Side-chain substitutions in a minibinder against a flavobacterial oxidoreductase

The starting design was an 86-residue minibinder that lay with its first strand along a strand of the target and two of its helices against the adjoining surface. The target was an FAD dependent oxidoreductase domain-containing protein from Flavobacteriales, possibly a single domain of it. All structures and binding outcomes described here were computed, and none was measured.

Target sequence: MEAKHIIFAEGFGMHANPYFNNLPLDGTKGELFIIKAPQLDLDVIVNTSVFILPLGDGLFKVGATYNWKDKTDLPTEEGKQELVERIQEIINCEFEIVSHFAGVRPTVRDRRPIVGTHSSSSSIHILNGLGTRGVMLGPAMAKALFESIESGIPLSKEINIDRFKPKNKR

Starting binder sequence: QHIFILDFNSPNFKDDFKEYAEEVLKRHGLDSEELLKKFKEKLKKFSQDELRKEMKDKAREFKNNPGAGDLDDFMLSFINYLKHAQ

The two are predicted to dock like this:
């Protein structure tokens, strides 16, 4: 069986793909809290040095730290302290940390998807860099890629693989 | 980046949400004329109070997402939810 086009959507598996292992996908660790702050009478989504998302019943989701070096999914004391300091810059009431959790995400430094066609293999394509947003972004990114392949409709500059300059070539 | 995002008690909550949602869609390459038109048409079907309720309900569902690294994850999830609502 021969396919006319191959689309790779491999997440971290991209590092083992000889067509795309030169792209700048990395891992970033984010640490997050669920806090309880019943005195906080704020019904606002805030996005500053951290985001604060009201959950109801005095609960809020807070995130995230951003670490390129630590590749574990384990909460840390350093991350906890950073989150506490950032929350205290935003709110001035007491809060209880209900949960502290962490995850490592496949991330491009500009935090945008990687979509497009291999520079020298016109039948080889990629759809990656979606992070935790794959379920939400995947269909729209797949449609955009399909339209680019079949109809020549340009991909947005913000998602296009062409935004990455190749390494120095000879 | 410091951004005031969305006050659930705003008398203009629906317009404020629409503006912010369009910025999020643009940041992620989802801002074609077709996609924005469909988003606006779906949004018309919600009253402001319905939108407040749905967004708070979705935030509670999103509480347990271990990979959510920023607010855009929540916003894109909610926008996608709205696209499938009647």
């Amino acid at each position: 069986m021969e396919a006319k086009h191959i689309i790779f959507a491999e997440g971290f598996g991209m590092h083992a793909n000889p067509y795309f292992n030169n792209l700048p996908l990395d891992g970033t660790k984010g640490e997050l809290f669920i806090i309880k702050a019943p005195q906080l009478d704020l019904d606002v989504i805030v996005n500053t040095s951290v985001f604060i998302l009201p959950l109801g019943d005095g609960l809020f989701k807070v995130g995230a730290t951003y670490n390129w070096k630590d590749k574990t999914d384990l909460p840390t004391e350093e991350g906890k302290q950073e989150l506490v300091e950032r929350i205290q810059e935003i709110i001035n009431c007491e809060f209880e940390i209900v949960s502290h959790f962490a995850g490592v995400r496949p991330t491009v430094r500009d935090r945008r998807p990687i979509v497009g066609t291999h520079s020298s293999s016109s039948s080889i394509h990629i759809l990656n860099g979606l992070g935790t947003r794959g379920v939400m972004l995947g269909p729209a990114m797949a449609k955009a890629l399909f339209e680019s392949i079949e109809s020549g409709i340009p991909l947005s500059k913000e998602i296009n693989i062409d935004r990455f300059k190749p390494k120095n070539k000879r | 980046q410091h951004i005031f995002i969305l006050d659930f008690n705003s008398p203009n909550f629906k317009d404020d949400f629409k503006e912010y949602a369009e910025e999020v869609l643009k940041r992620h390459g989802l801002d074609s004329e077709e996609l924005l038109k469909k988003f606006k048409e779906k949004l018309k079907k919600f009253s402001q109070d319905e939108l407040r309720k749905e967004m708070k309900d979705k935030a509670r569902e999103f509480k347990n997402n271990p990979g959510a690294g920023d607010l855009d994850d929540f916003m894109l999830s909610f926008i996608n939810y709205l696209k499938h609502a009647q």

Binder Ile3, Leu6 and Phe8 made backbone hydrogen bonds to target Asn47, Ile45 and Asp43, respectively. The binder's third helix rested on target Leu53 and Leu55, while its fourth reached from target Ile45 and Phe51 to Arg133 and Met136. Each variant was made from the best design so far, the baseline, and compared with it.

Asn9Met, Gly69Ala and Ser77Arg together were flagged for a large predicted loss of affinity. The original residues had only grazed the target, Asn9 at its Asp43, Gly69 near its Phe51 and Arg105, and Ser77 at its Met136. The variant had no reliable bound pose, so the loss could not be traced to any one substitution, and the starting design remained the baseline.

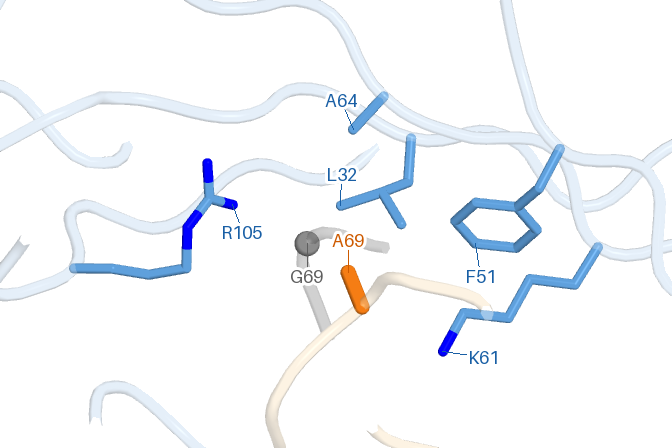
Gly69Ala laid onto the earlier pose near target Phe51, Ala64 and Arg105, with the old side chain gray, the new one orange and target residues blue. Throughout, dashed lines are the polar contacts of just the one model drawn; the text follows the consensus of the predictions, so the two can differ.

Swapping in Lys58Phe gave a stronger predicted binder. Neither residue made steady contact with the target from this site in the third helix. Elsewhere, binder Asn9 gained a hydrogen bond to target Asp43, while binder Ala59, Arg60 and Phe62 lost contacts. These changes did not explain the gain, which may have arisen within the binder's own fold. Phe58 was carried forward.

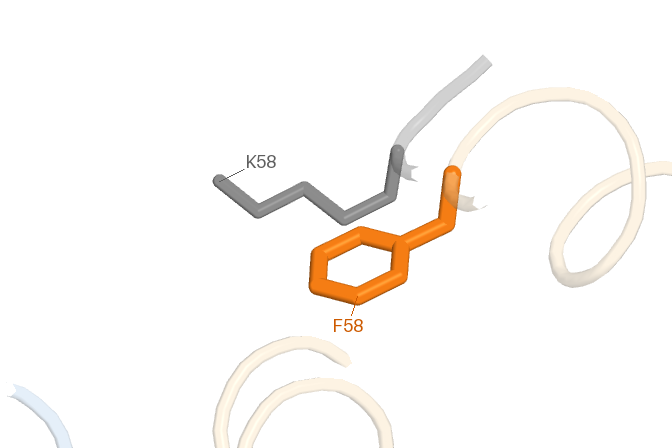
Lys58Phe, with no target residue close enough to be drawn.

Under Leu6Ser, the modelled interaction was strongly disfavoured. Leu6, in the binder's strand, had both hydrogen-bonded to the backbone of target Ile45 and packed against that residue. With serine, no dependable pose emerged. Serine offers the same backbone groups, which suggested that the pairing also needed a hydrophobic side chain to support it. Leu6 was kept.

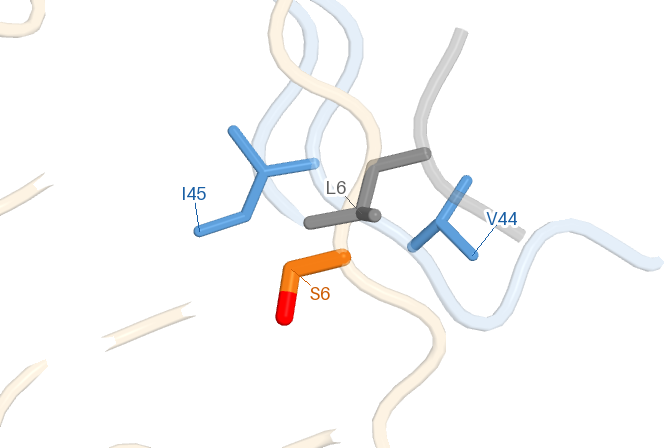
Leu6Ser beside target Val44 and Ile45.

With Phe8Glu, predicted binding weakened sharply. Phe8, just beyond the binder's strand, had bonded to the backbone of target Asp43 and lain against Asp43 and Ile45. The variant could not be placed with confidence. Glutamate removed a broad nonpolar surface and probably brought a negative charge near the target's aspartate, and it was not retained.

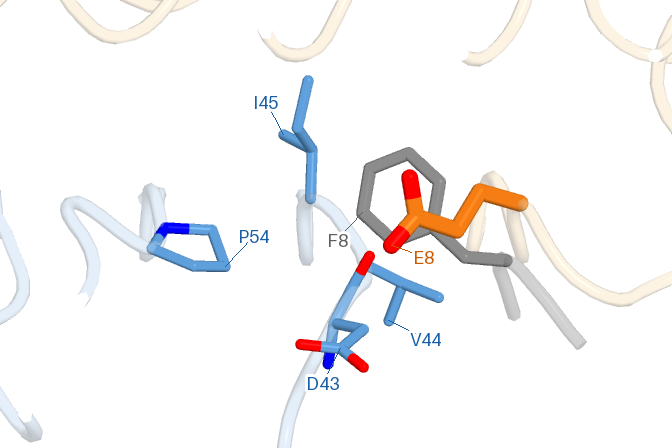
Phe8Glu beside target Asp43, Val44, Ile45 and Pro54.

The variant combining Leu71Gly and Asn80Phe was predicted to enhance affinity. In the binder's fourth helix, Leu71 had packed against target Ile45, Asn47 and Phe51, whereas Gly71 made a backbone hydrogen bond to Asn47. Phe80 covered target Val135 as well as the Met136 that asparagine had touched. The pose shifted, bringing binder Phe4 against target Ile45 and Asn47 and binder Ala59 back onto target Leu53, although the hydrogen bond from binder Asn9 was lost. Glycine may have let the helix settle differently, and an aromatic ring plausibly suited the nonpolar patch, but their effects were not separated. Both entered the baseline.

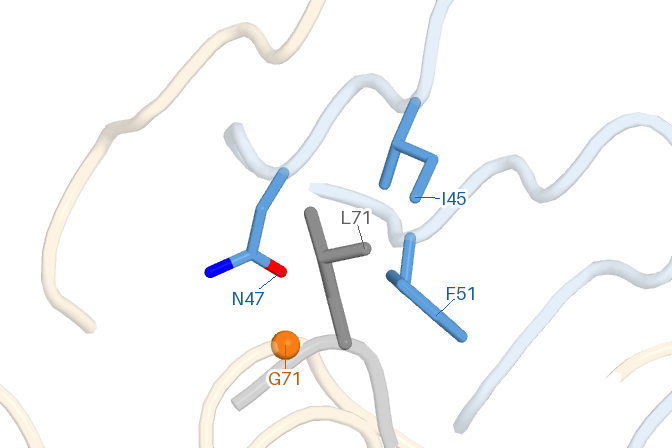
Leu71Gly beside target Ile45, Asn47 and Phe51.

The computed outcome of Asn64Phe, Gly67Tyr and Gly69Gln was an improvement in binding. All lay in the binder loop preceding the fourth helix. Asn64 had merely brushed target Ile34 and Phe101, and Phe64 packed against both. Gly67 had made little contact, whereas Tyr67 lay on target Gly103, Val104 and Thr132, with a backbone hydrogen bond to Thr132. Gln69 gave up glycine's backbone bond to target Ala64, but packed against target Gly30, Leu32, Ala64 and Arg105 and hydrogen-bonded to Arg105 and the Gly103 backbone. Binder Phe4 and Pro66 lost some packing. The larger side chains appeared to fill underused surface, though none could be credited alone, and all were carried forward. The fit of glutamine also argued against simple crowding as the cause of the earlier loss involving Gly69Ala.

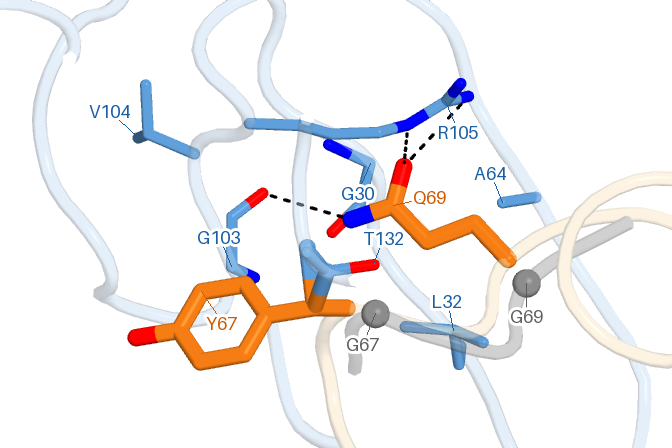
Gly69Gln and Gly67Tyr among target Gly30, Leu32, Ala64, Gly103, Val104, Arg105 and Thr132.

Phe4Tyr with Lys63Tyr was flagged for a predicted loss of affinity. Tyr4 preserved the backbone bond and packing with target Asn47. Tyr63 stayed on target Leu55 and reached Ile34, but lacked the backbone bond that Lys63 had made to target Lys61. Binder Phe8, Leu30 and Arg60 also lost packing, so a local addition may have been paid for elsewhere. The baseline stood.

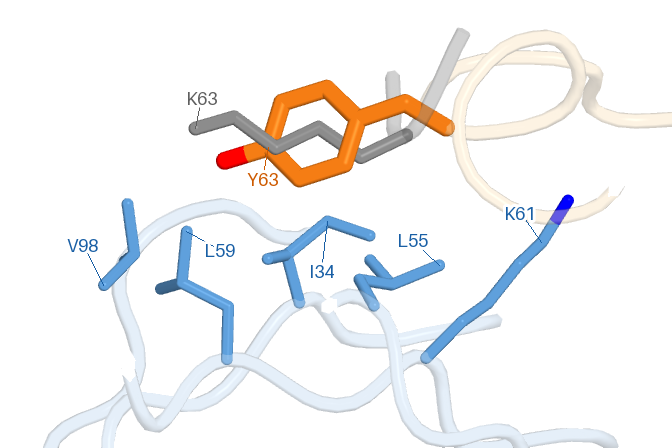
Lys63Tyr near target Ile34, Leu55 and Lys61.

Swapping in Lys83Ile left predicted binding about the same as the baseline. Neither side chain steadily touched the target from this position late in the fourth helix. Binder Arg60 gained a hydrogen bond to the backbone of target Leu55, and binder Leu30 left target Leu137. The substitution offered no evident advantage and was not adopted.

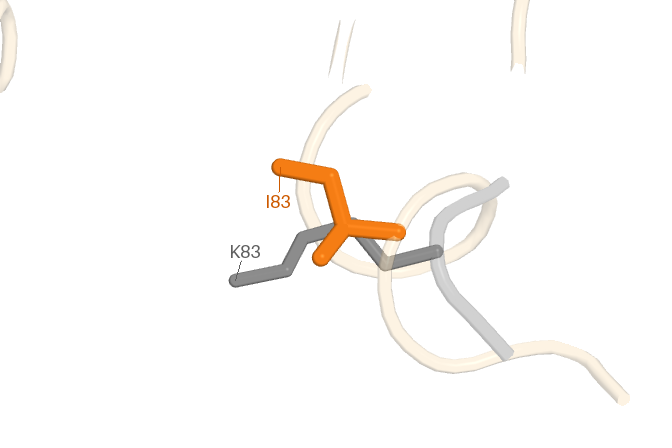
Lys83Ile, with the old binder laid onto the new pose and no target residue close enough to be drawn.

Under Ser77Ala, the interaction was predicted to be disfavoured. Ser77 had lightly touched target Met136, and alanine made no steady contact. So small a change at the interface did not readily explain the loss, although the hydroxyl may have had a role within the binder. Serine was retained.

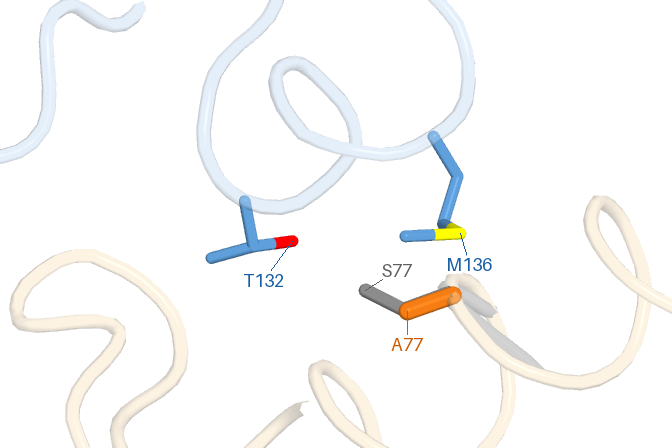
Ser77Ala near target Thr132 and Met136, with the old binder laid onto the new pose.

With Phe8Asn, Pro66Asp and Leu76Met, modelled binding weakened greatly. Phe8 had been packing on target Asp43, Ile45 and Pro54, whereas Asn8 bonded to and rested on target Val44. Asp66 lost proline's contact with target Phe101, and Met76 only skimmed target Arg133, where leucine had packed. The pose shifted: binder Leu6 now paired with target Val46, and binder His2 and Phe4 lost their bonds to target Asn47. The strand seemed to have slipped in register, consistent with Phe8 acting as an anchor, though the other substitutions may have contributed. None was kept.

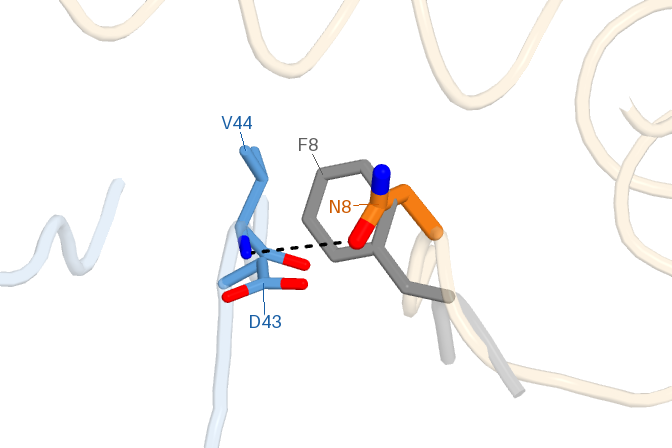
Phe8Asn near target Asp43 and Val44, with the old binder laid onto the new pose.

The variant carrying Asp70Lys and Ser77Asn was predicted to lower affinity substantially. Asp70 had sat loosely by target Asn47, Phe51 and Arg105, and lysine put a like charge close to that arginine. Asn77 grazed target Val135 instead of Met136, while binder Arg60 and Phe64 lost packing. Repulsion was a plausible cause, but replacing Ser77 had been unfavourable even alone. The baseline was unchanged.

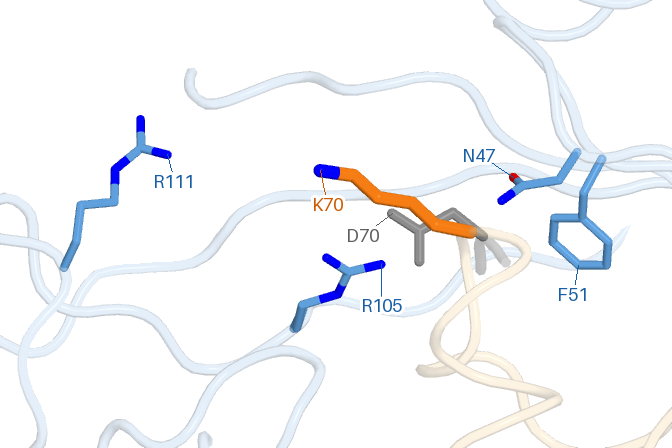
Asp70Lys near target Asn47, Phe51, Arg105 and Arg111.

The predicted outcome of Phe4Ile and Phe74Tyr was a loss in binding. Ile4 packed on target Val44 in place of phenylalanine's backbone bond and packing with Asn47, and binder His2 also lost its bond to that residue. Tyr74 kept the contacts of Phe74 with target Ile45, Phe51 and Leu53. Either a loosened strand end or a hydroxyl in a hydrophobic patch could have been responsible, and both phenylalanines stayed.

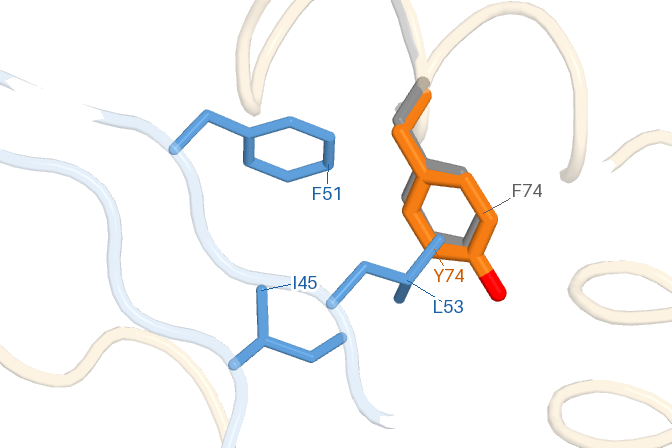
Phe74Tyr against target Ile45, Phe51 and Leu53.

Asn9His, Arg60Tyr and Asp73Tyr were jointly flagged for a predicted drop in affinity. His9 kept the hydrogen bond that Asn9 had by now regained with target Asp43 and added packing there, and Tyr60 rested on target Leu55 as arginine had. Tyr73 exchanged a salt bridge with target Arg105 for packing on target Thr132. Binder Asp70 took up a bridge to that arginine, but apparently did not compensate fully. The variant was set aside.

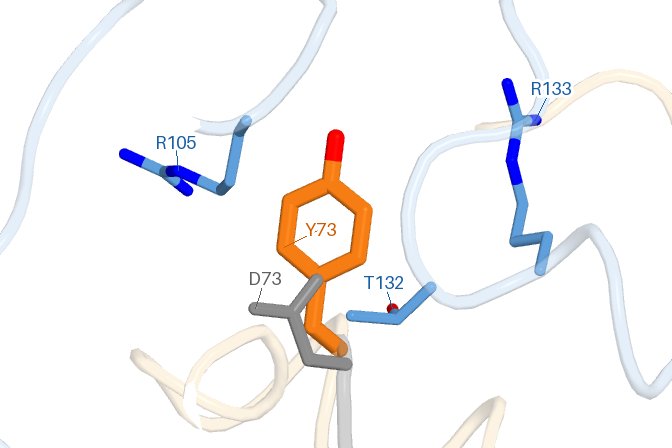
Asp73Tyr near target Arg105, Thr132 and Arg133.

Swapping in Arg60Val and Asp73His gave a much weaker predicted binder. No trustworthy pose remained to compare with the packing of Arg60 on target Leu55 or the bridge from Asp73 to target Arg105. Histidine, like tyrosine, lacked the negative charge, and valine is short and poorly suited to helices, so either may have mattered. Neither was carried forward.

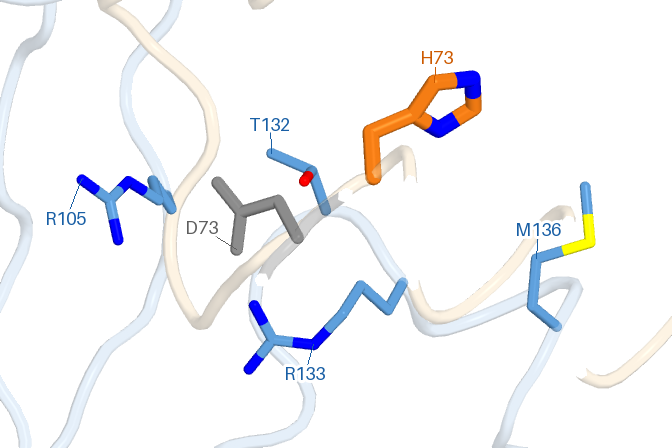
Asp73His laid onto the earlier pose near target Arg105, Thr132, Arg133 and Met136.

Under Asp7Phe, Phe62Glu and Phe74Val, the computed interaction was heavily disfavoured. Asp7 had packed on target Val44, Phe62 had scarcely reached target Lys61, and Phe74 had covered target Ile45, Phe51 and Leu53. The variant found no well-defined pose. Valine was probably too small to span that patch, although the other changes could equally have disturbed the binder. The baseline held.

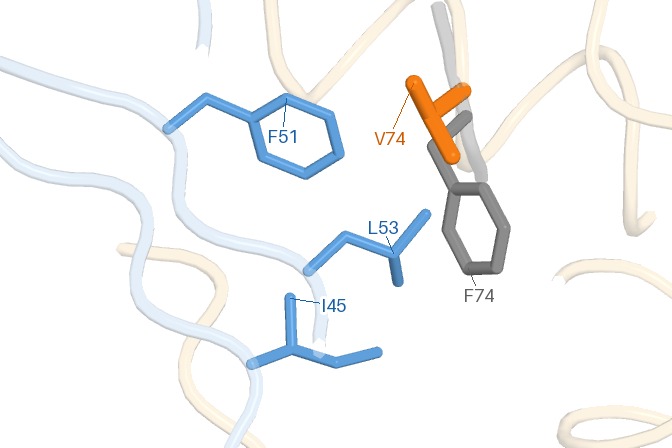
Phe74Val laid onto the earlier pose against target Ile45, Phe51 and Leu53.

With Phe4Leu and Phe8Gln, predicted binding fell steeply. Both new residues kept their backbone bonds, to target Asn47 and Asp43 respectively, but lost the packing that the rings had supplied. Binder Leu6 also ceased to pack on target Ile45, and binder Lys56 lost its salt bridge to target Asp43. Because glutamine is neutral, charge alone seemed unlikely to explain the losses involving position 8; the missing ring was common to all of them. The variant was discarded.

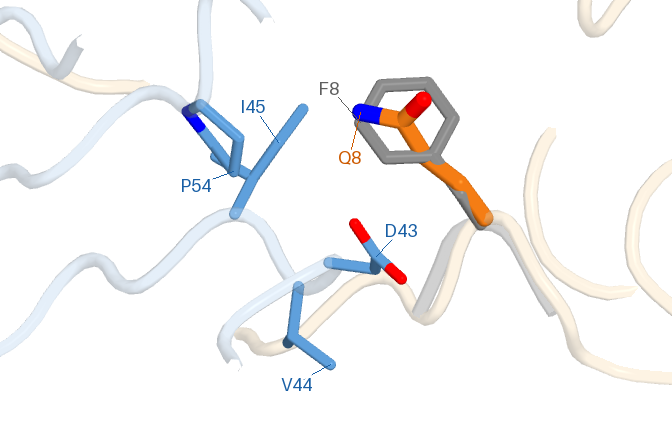
Phe8Gln beside target Asp43, Val44, Ile45 and Pro54.

The variant with Phe64Met and Phe80Trp was predicted to lower affinity. Met64 still touched target Ile34 and Phe101. Phe80 was by then packing only on target Met136, and Trp80 added packing on target Val135 and a hydrogen bond to its backbone. The contacts did not account for the loss, though flexible methionine or bulky tryptophan may have fitted less well. Both phenylalanines were retained.

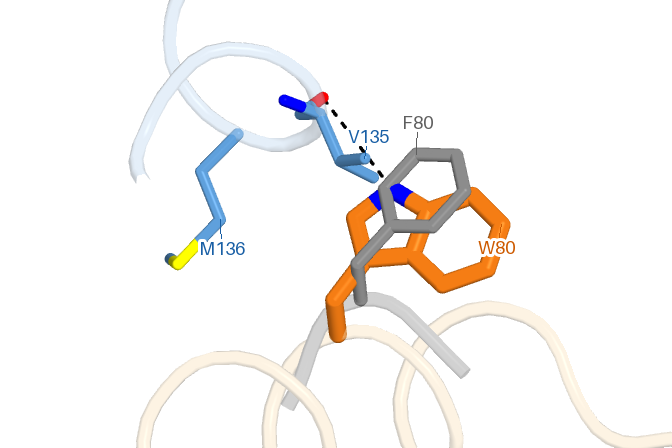
Phe80Trp beside target Val135 and Met136.

The modelled outcome of Ala59Gln and Lys63Ile was a large loss in binding. Gln59 kept alanine's contact with target Leu53 and added a hydrogen bond to the backbone of target Pro54. Ile63 remained on target Leu55 but lost the backbone bond to target Lys61, as Tyr63 had. Binder Phe62 gained contacts, while binder Phe8, Arg60 and Phe64 lost packing, suggesting that the region had rearranged unfavourably. The baseline was kept.

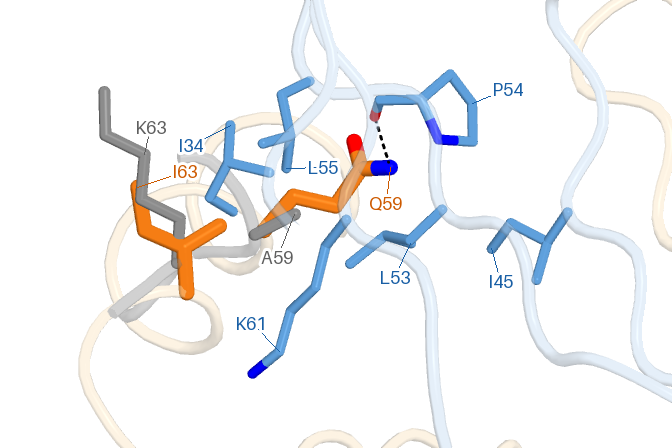
Lys63Ile and Ala59Gln near target Leu53, Pro54, Leu55 and Lys61.

The best design overall therefore carried Lys58Phe, Asn64Phe, Gly67Tyr, Gly69Gln, Leu71Gly and Asn80Phe. Its predicted binding was far better than that of the starting design, and its interface was modelled with confidence.

Final binder sequence: QHIFILDFNSPNFKDDFKEYAEEVLKRHGLDSEELLKKFKEKLKKFSQDELRKEMKDFAREFKFNPYAQDGDDFMLSFIFYLKHAQ

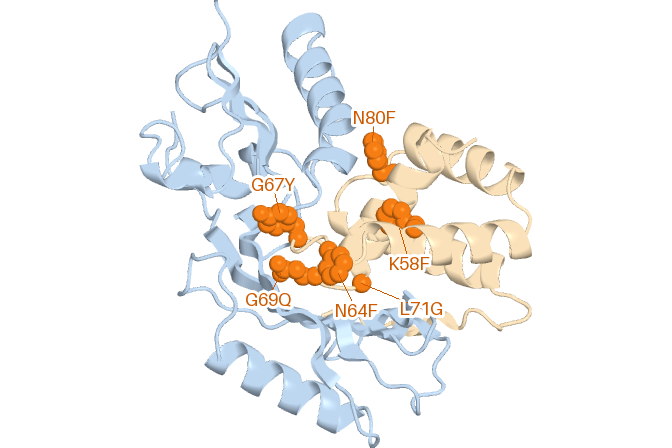
The final complex, with the target pale blue, the binder pale orange and side chains that differ from the start as orange spheres.

Taken together, the predictions favoured a binder strand paired with the target from Asp43 to Asn47 and supported by hydrophobic side chains. Binder Leu6 and Phe8 had the clearest support, from single substitutions, while the case for Phe4 and for Phe74 over target Ile45, Phe51 and Leu53 rested on combined changes. The preferred binder loop presented aromatic rings at positions 64 and 67, towards target Ile34 and Phe101 and target Gly103, Val104 and Thr132, respectively. Around target Arg105, the predictions favoured a hydrogen-bonding Gln69 and the acidic Asp70 and Asp73. They also favoured Gly71 together with Phe80 near target Met136, and Phe58 and Ser77 despite little or no direct contact. The changes to avoid, on this computed evidence, were polar replacements at binder positions 6 and 8, positive charge near target Arg105, and substitutions that added a local contact while loosening the packing around it.